Nanobody design against a CRAL-TRIO domain-containing protein

The target was a CRAL-TRIO domain-containing protein from a viral metagenome: MNGIIVDKNIMTIDIITLLNLRSNNISDNTIINHISSFLQSINVLIINIGKTLTISKIEKNLSFIKKIAIMFYSFQDLNIKSCKLINTPSSFSSIFKFVKPLLTKNALDVIEFEAAPKSECLF

The starting nanobody, numbered sequentially rather than by an antibody scheme, was: QVQLVESGGGLVQAGGSLRLSCAASGSISNVLAIGWYRQAPGKQRELVAAIILDDDPLYADSVKGRFTISRDNAKNTVYLQMNSLKPGDTAVYYCNLFRKVGDENERYWGQGTQVTVSS

This is the structural model for those sequences.
Amino acid sequence: MNGIIVDKNIMTIDIITLLNLRSNNISDNTIINHISSFLQSINVLIINIGKTLTISKIEKNLSFIKKIAIMFYSFQDLNIKSCKLINTPSSFSSIFKFVKPLLTKNALDVIEFEAAPKSECLF
Amino acid sequence: QVQLVESGGGLVQAGGSLRLSCAASGSISNVLAIGWYRQAPGKQRELVAAIILDDDPLYADSVKGRFTISRDNAKNTVYLQMNSLKPGDTAVYYCNLFRKVGDENERYWGQGTQVTVSS
């Protein structure tokens, strides 16, 4: 599926590409099913945020983003050892506030940021 | 505190049907996801069906068209209607509930109910 790359134990998710799939009539459940089929076999997650991602784009897609986060949390037996966020925009701390309530404290401990931004990283 | 109690499992012939129930006890609020998982001997636990944020149900490809998840919010109960059962559906079926209380996320699992499908 465009926007999701699995290579052995590493899954890469391109957020902007996934949001564009929704705009092109791909159902949320089709995307979620595809991701969920790999969750038992991966232990590294790379999330490509995208420098052009805006708060407006996130707000328009917030229910889908919450469903993705809840799906990852619902799999309590996941072996995710590392979660890296790359290409984060300057507004990312505000974006993360919409998603943060859906993450466990344990998931927050494994999240890494590219280019350690200032106080806007909050974590 | 929340407790989940599954029921409705048992032995059934291939092609048969079962209806699983999962009753949640206690005060239930802010449920974000509820669903059914299964684990066959020697295999990892896998998602069967779920309802996330009260959206349309999500199904594993192996059960799509045969299984139906539904929820009765008044009774705090989720159901799994399993039709056209196959021997490959033999597993322990677990109910799972995920909710938010204040700033904390809470996950609950039932103890499981055995489903055995004979050929």
């Amino acid at each position: 599926m465009n926007g999701i790359i699995v290579d052995k134990n590493i899954m890469t998710i391109d957020i902007i590409t996934l949001l564009n799939l929704r705009s092109n009539n791909i159902s949320d459940n089709t995307i979620i099913n595809h991701i969920s089929s790999f969750l038992q076999s991966i232990n590294v997650l790379i999330i490509n945020i995208g420098k052009t991602l805006t708060i407006s784009k996130i707000e328009k897609n917030l229910s889908f983003i919450k469903k993705i986060a809840i799906m990852f949390y619902s799999f309590q037996d996941l072996n995710i050892k590392s979660c890296k966020l790359i290409n984060t925009p300057s507004s990312f701390s505000s974006i993360f506030k919409f998603v943060k309530p859906l993450l466990t404290k344990n998931a927050l401990d494994v999240i890494e940021f590219e280019a350690a931004p200032k106080s806007e990283c909050l974590f | 505190q929340v407790q989940l109690v599954e029921s409705g499992g048992g032995l059934v012939q291939a092609g048969g049907s079962l209806r699983l129930s999962c009753a949640a006890s206690g005060s239930i609020s802010n449920v974000l996801a509820i669903g059914w998982y299964r684990q066959a001997p020697g295999k990892q636990r896998e998602l069967v069906a779920a309802i996330i944020l009260d959206d349309d149900p999500l199904y594993a490809d192996s059960v799509k068209g045969r299984f139906t998840i539904s929820r009765d919010n008044a009774k705090n109960t989720v159901y799994l209607q399993m039709n056209s059962l196959k021997p490959g559906d033999t597993a322990v079926y677990y109910c799972n509930l995920f909710r938010k209380v204040g700033d904390e996320n809470e996950r609950y699992w039932g103890q499981g109910t055995q489903v055995t499908v004979s050929s």

All structures and binding effects described here are computed estimates that only experiments could confirm.

Round 1 introduced P57Y in CDR2 and K100Q in CDR3, which together were predicted to improve binding. P57 had made a backbone hydrogen bond to the target's N29, and Y57 extended this bonding to N33. Position 100 left the target's P101 to lie against K105 and N106, hydrogen-bonding to the K105 backbone. The whole nanobody also shifted, so neither mutation could take sole credit. This design became the current lead.

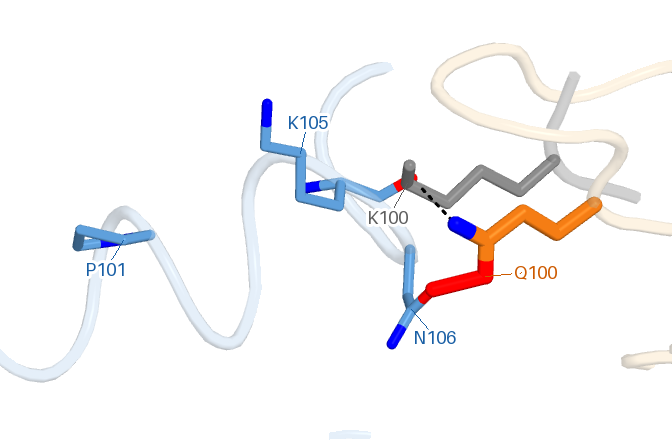
K100Q beside the target's P101, K105 and N106, with the old side chain gray, the new one orange and target residues blue. These views use one predicted model apiece and draw its polar contacts as dashes; only those that persist from model to model count as bonds in the text.

Round 2 paired A33L in CDR1 with N105P in CDR3, and computed binding went down sharply. The binder's A33 had only grazed the target's I70, and its N105 had skimmed the target stretch from K105 to D109. The variant could not be placed confidently on the target, which those faint contacts did not explain. It was set aside.

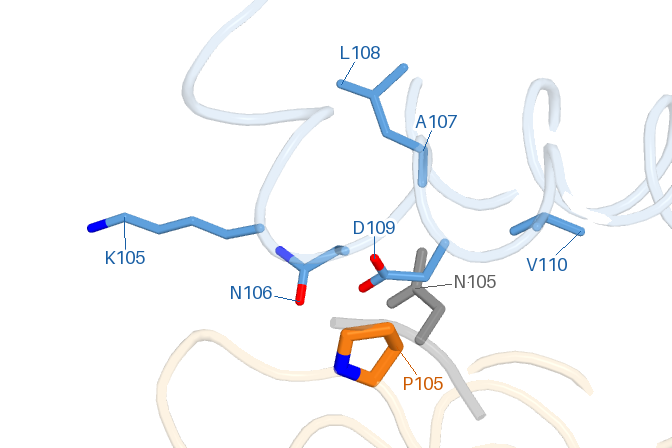
N105P beside target residues K105 to V110.

Round 3 combined D56L in CDR2 with N105P and R107P in CDR3. The variant was predicted to bind far more tightly. D56 had formed a salt bridge with the target's K67 but sat close to the like-charged D28. L56 instead nestled against N29, I32 and K67, plausibly trading repulsion for nonpolar contact, while the binder's D55 still paired with K67. P105 settled on the target's Y73 and L102, whereas P107 gave up arginine's hydrogen bond to Y73. The nanobody shifted again, adding a backbone hydrogen bond from D55 to the target's N29. All three mutations were carried forward, their separate shares unknown.

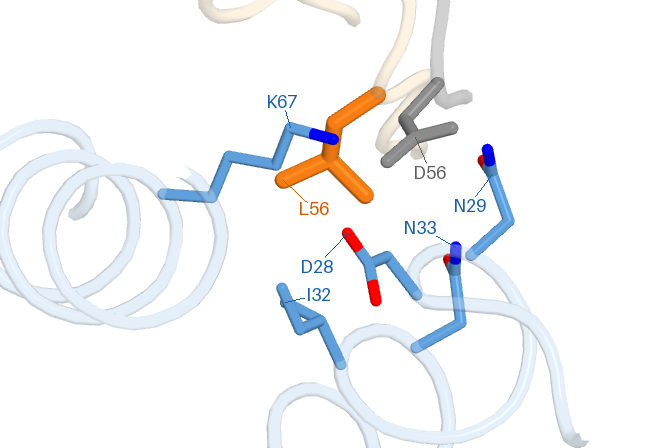
D56L among the target's D28, N29, I32, N33 and K67.

In round 4, L56F and Y59N, both in CDR2, ranked far worse than the current lead. F56 kept leucine's partners and also reached the target's N33, while position 59 lost its faint touch there. The backbone hydrogen bonds from the binder's D55 and Y57 to the target's N29 and N33 disappeared. The ring may have nudged the loop out of place, though Y59N could have contributed. Neither was kept.

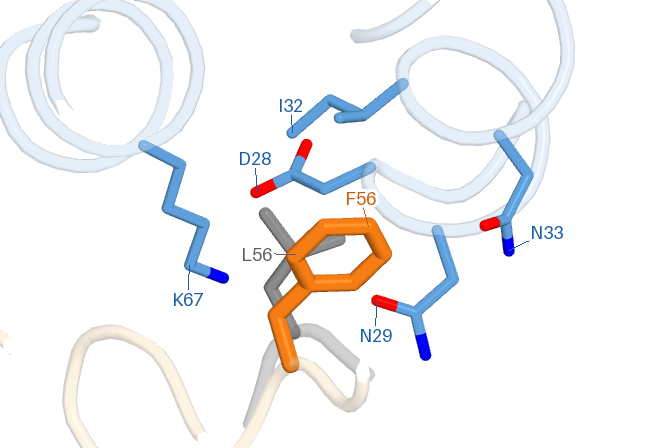
L56F with the target's D28, N29, I32, N33 and K67.

Round 5 tried L53Q and L56M in CDR2 with P107W in CDR3, a set predicted to impair binding greatly. L53 had rested on the target's K66, K67 and I70, but Q53 held only I70. M56 touched the same residues as leucine, and W107 reached the target's Q76. Elsewhere, the binder's L32 lost the target's L102. Thinner nonpolar packing might explain the loss, but no single mutation could be blamed, and all were dropped.

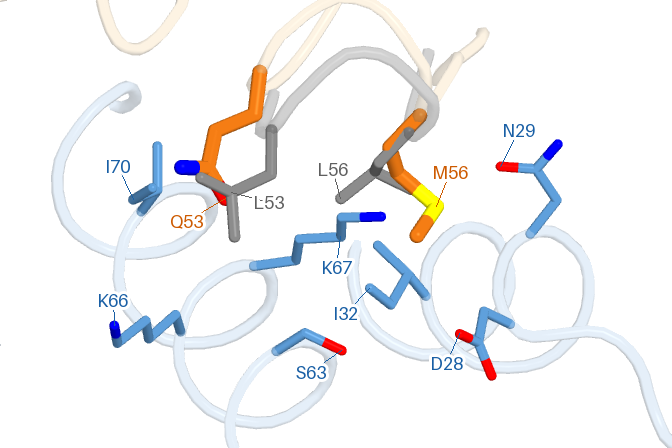
L56M and L53Q near the target's N29, I32, K66, K67 and I70.

Round 6 tested L56H alone, and computed binding fell steeply. Histidine retained leucine's contacts, added the target's D28 and hydrogen-bonded to K67. Yet the backbone hydrogen bonds of the binder's D55 and Y57 vanished, just as with phenylalanine. This suggested that a ring at position 56 disturbs the loop's seating, at a cost that new side-chain contacts cannot repay. Leucine stayed.

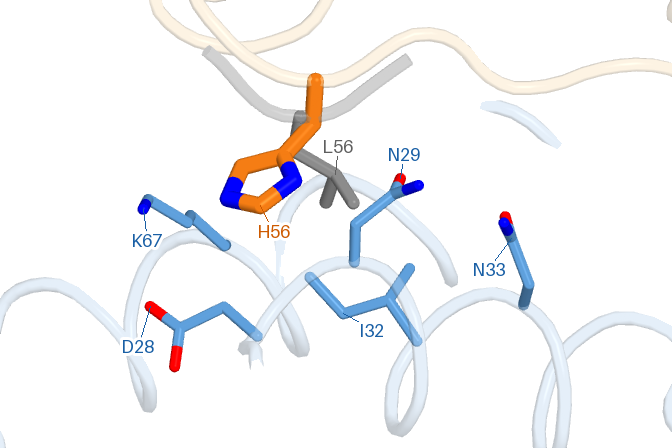
L56H among the target's D28, N29, I32, N33 and K67.

Round 7 changed CDR2 with I52R, L53Q and L56P, and the result ranked far worse. No reliable binding position emerged. The original residues had together covered the target's N29, I32, K66, K67, I70 and M71. Arginine would bring positive charge near those lysines, glutamine would make the patch more polar and proline would constrain the backbone. Any of these might have mattered, and the variant was discarded.

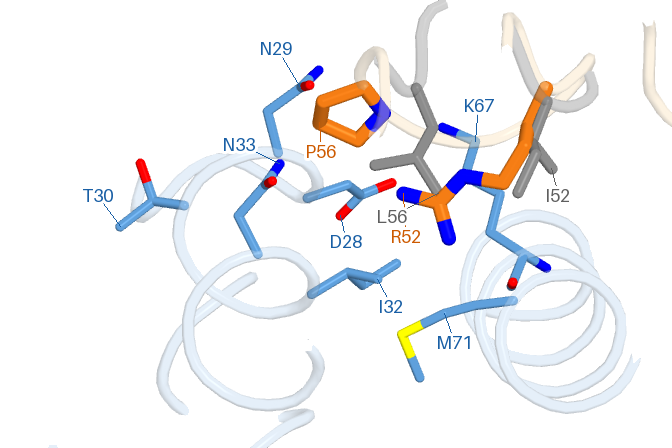
I52R and L56P laid onto the earlier design's pose, near the target's N29, I32, K67 and M71.

Round 8 brought D55E and Y57R in CDR2 together with Q100A in CDR3. This design was predicted to bind much more weakly, and its placement was uncertain. In the current lead, D55 and Y57 anchored the loop to the target's N29, N33 and K67, while Q100 hydrogen-bonded to the backbone of the target's P101. With both loops altered, the cause could not be located, and nothing was retained.

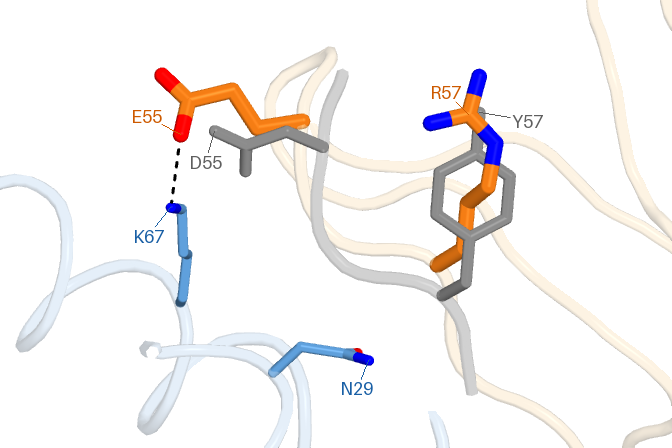
D55E and Y57R beside the target's N29 and K67.

In round 9, the CDR2 mutations L53Q and Y59D were predicted to impair binding. Q53 this time kept all of leucine's partners, and D59 brushed the target's N33 as tyrosine had. The binder's Q100 lost its hydrogen bond. A polar amide may suit the target's I70 and the lysine stems less well than leucine does, but the new charge at 59 was another candidate. The current lead stood.

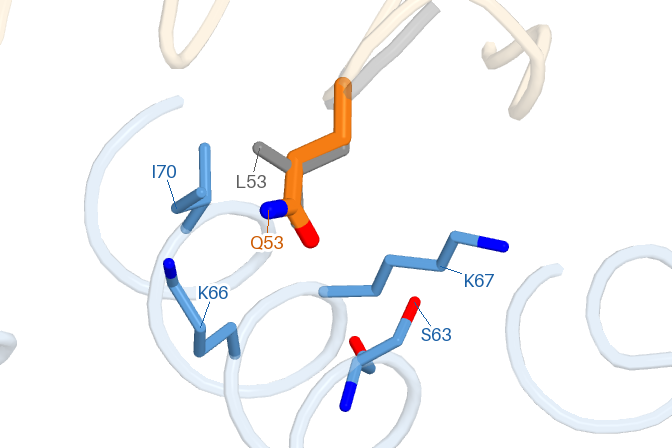
L53Q against the target's S63, K66, K67 and I70.

Round 10 made the CDR3 mutation E104G, which left computed binding essentially unchanged. Glutamate and glycine alike made only glancing contact with the target's P101, so this side chain seemed to contribute little. The mutation was not adopted.

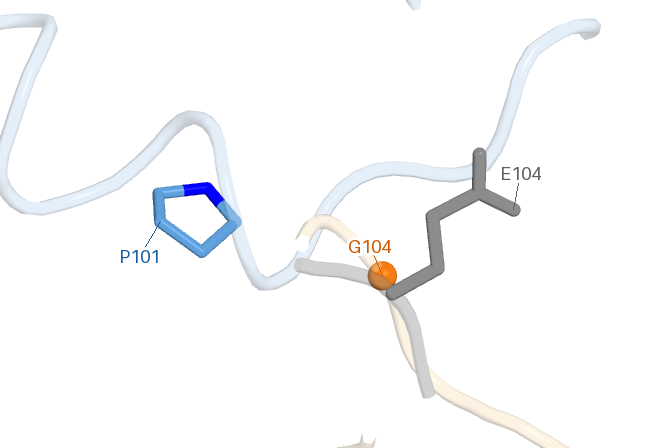
E104G near the target's P101.

Round 11 returned to A33L in CDR1, now alone, and it ranked about the same as the current lead. Leucine made fuller contact with the target's I70, while the framework residue Y37 lost its packing on the target's S74. The two effects may have cancelled. Alanine was retained.

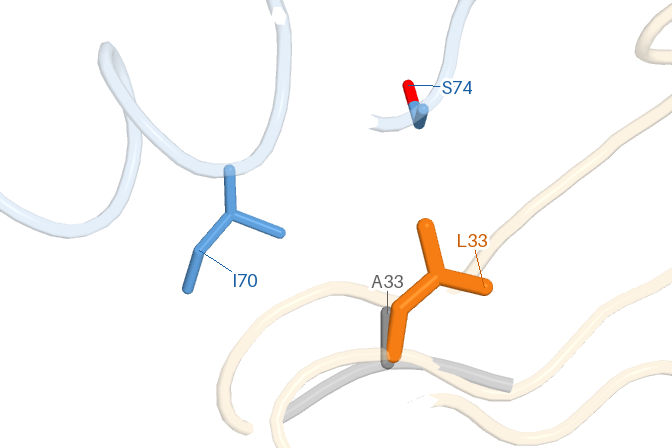
A33L beside the target's I70 and S74.

With L32A in CDR1 and I52N in CDR2, round 12 sent computed binding far down. The variant had no dependable position on the target. The binder's L32 had lain on the target's I70 and L102, and I52 on K67, I70 and M71. Shrinking one and making the other polar probably stripped nonpolar cover from around I70. Both mutations were rejected.

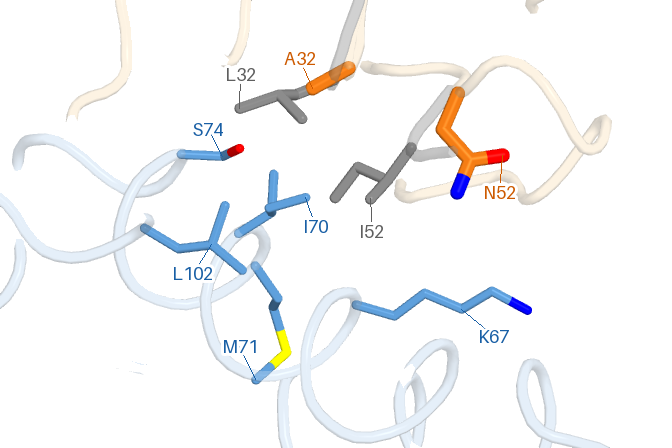
I52N and L32A laid onto the earlier design's pose, near the target's K67, I70, M71 and L102.

Round 13 tested L58N in CDR2, which was predicted to impair binding severely. Leucine had rested on the target's M71, whereas the asparagine variant could not be positioned with confidence. The two side chains are similar in size, so the likely problem was a polar amide facing a greasy methionine. L58 remained.

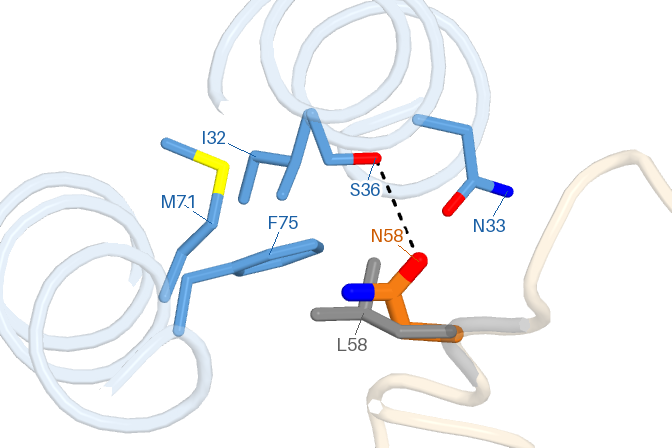
L58N among the target's I32, N33, S36, M71 and F75.

Round 14 made the conservative mutations L32I in CDR1 and L58M in CDR2, and the design was predicted to bind more weakly. M58 kept the target's M71 and added F75. The binder's new I32 still touched the target's I70 but lost L102, as did the binder's P105. Losing L102 may have outweighed the gain, although the mutations were not tested separately. Neither was carried forward.

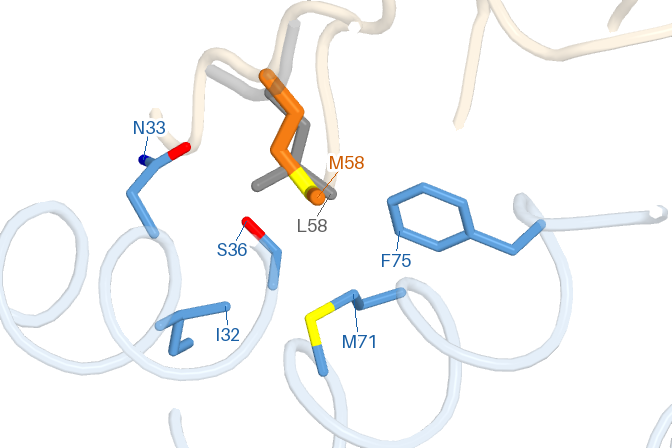
L58M with the target's I32, N33, S36, M71 and F75.

In round 15, Q100L in CDR3 ranked far worse, leaving no trustworthy arrangement of the complex. Leucine's side chain cannot hydrogen-bond to the backbone of the target's P101 as glutamine had. That lost bond was a possible cause, but so was a change in the shape of CDR3. Glutamine was kept.

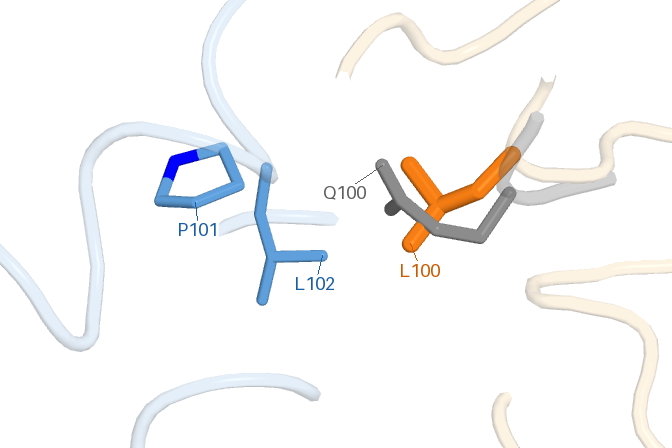
Q100L beside the target's P101 and L102.

Round 16 introduced F98L in CDR3, and computed binding went up. Leucine lay against the target's Y73 just as phenylalanine had, and the binder's Q100 lost its hydrogen bond to P101, so that bond was evidently dispensable here. The contacts did not explain the gain, though the smaller side chain may have fitted more comfortably. This design became the current lead.

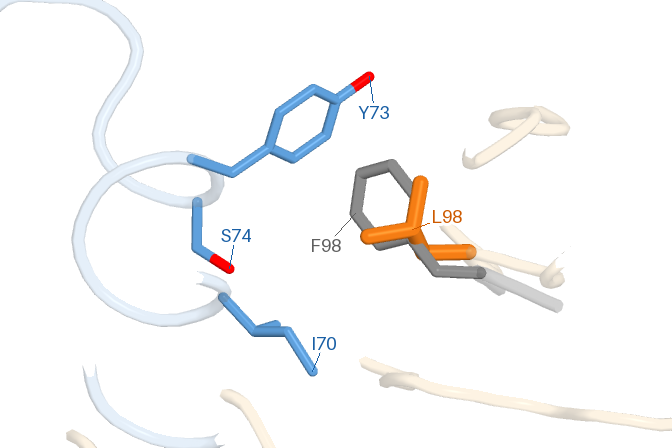
F98L near the target's I70, Y73 and S74.

Round 17 altered CDR2 with L53I, Y57K and L58I, and the variant was predicted to bind far more weakly. Both isoleucines kept the partners of the leucines they replaced, but K57 lost the backbone hydrogen bonds to the target's N29 and N33. The binder's D55 lost its links to N29 and K67, and I52 left M71. New contacts from the binder's D54 to the target's S63 and K67 apparently did not compensate for a displaced loop. The set was dropped.

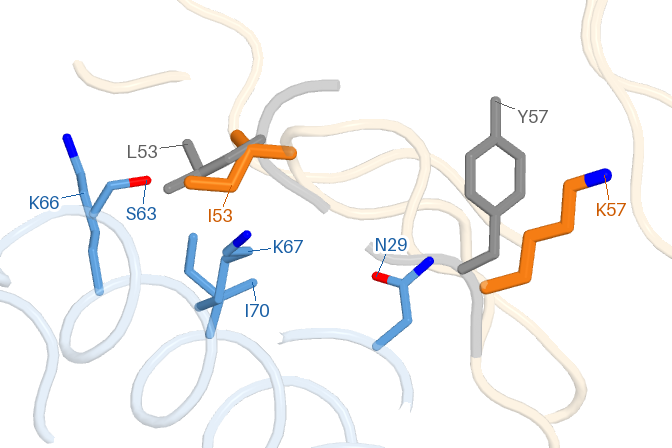
L53I and Y57K near the target's N29, S63, K66, K67 and I70.

Round 18 paired L53I with D55E in CDR2 and ranked far worse. I53 again kept leucine's partners. E55 preserved the salt bridge to the target's K67, but lost the backbone hydrogen bond to N29 and came close to D28. The longer acid may have introduced repulsion, though a cost from isoleucine's branching could not be excluded. The current lead was unchanged.

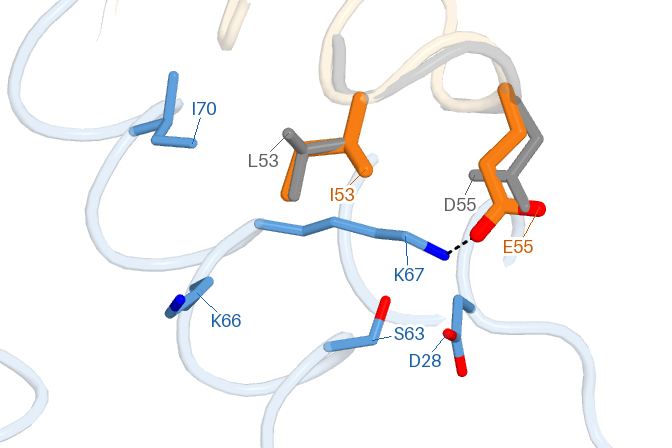
L53I and D55E beside the target's D28, S63, K66, K67 and I70.

The best design overall came from round 16 and carried D56L, P57Y, F98L, K100Q, N105P and R107P. It ranked far better than the starting nanobody and had a confidently predicted interface.

Its sequence was: QVQLVESGGGLVQAGGSLRLSCAASGSISNVLAIGWYRQAPGKQRELVAAIILDDLYLYADSVKGRFTISRDNAKNTVYLQMNSLKPGDTAVYYCNLLRQVGDEPEPYWGQGTQVTVSS

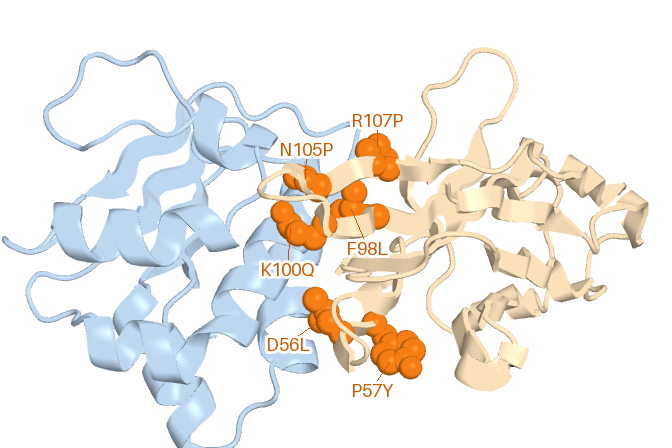
The final complex, with the target pale blue, the binder pale orange and side chains that differ from the start as orange spheres.

For this target, the predictions favor nonpolar cover over the helical surface formed by K66, K67, I70, M71 and Y73. In the binder, that meant L32, I52 and L53 around the target's I70, L58 on M71 and L98 on Y73, with the framework residues Y37, L47 and W109 meeting the target's S74 to Q76. Near the target's D28 and N29, they favor a short acid at binder position 55 to pair with K67, leucine at 56, and a Y57 loop that keeps its backbone hydrogen bonds to N29 and N33. Glutamine was preferred to leucine at binder position 100, while the prolines at 105 and 107 were supported only as part of a group.

The predictions argue against rings at binder position 56, a polar residue at 58 and, less certainly, polar residues at 52 and 53 or acids reaching toward the target's D28. Binder positions 33 and 104 tolerated the single mutations tried. Keeping CDR2 well seated appeared to matter more for computed binding than adding contacts.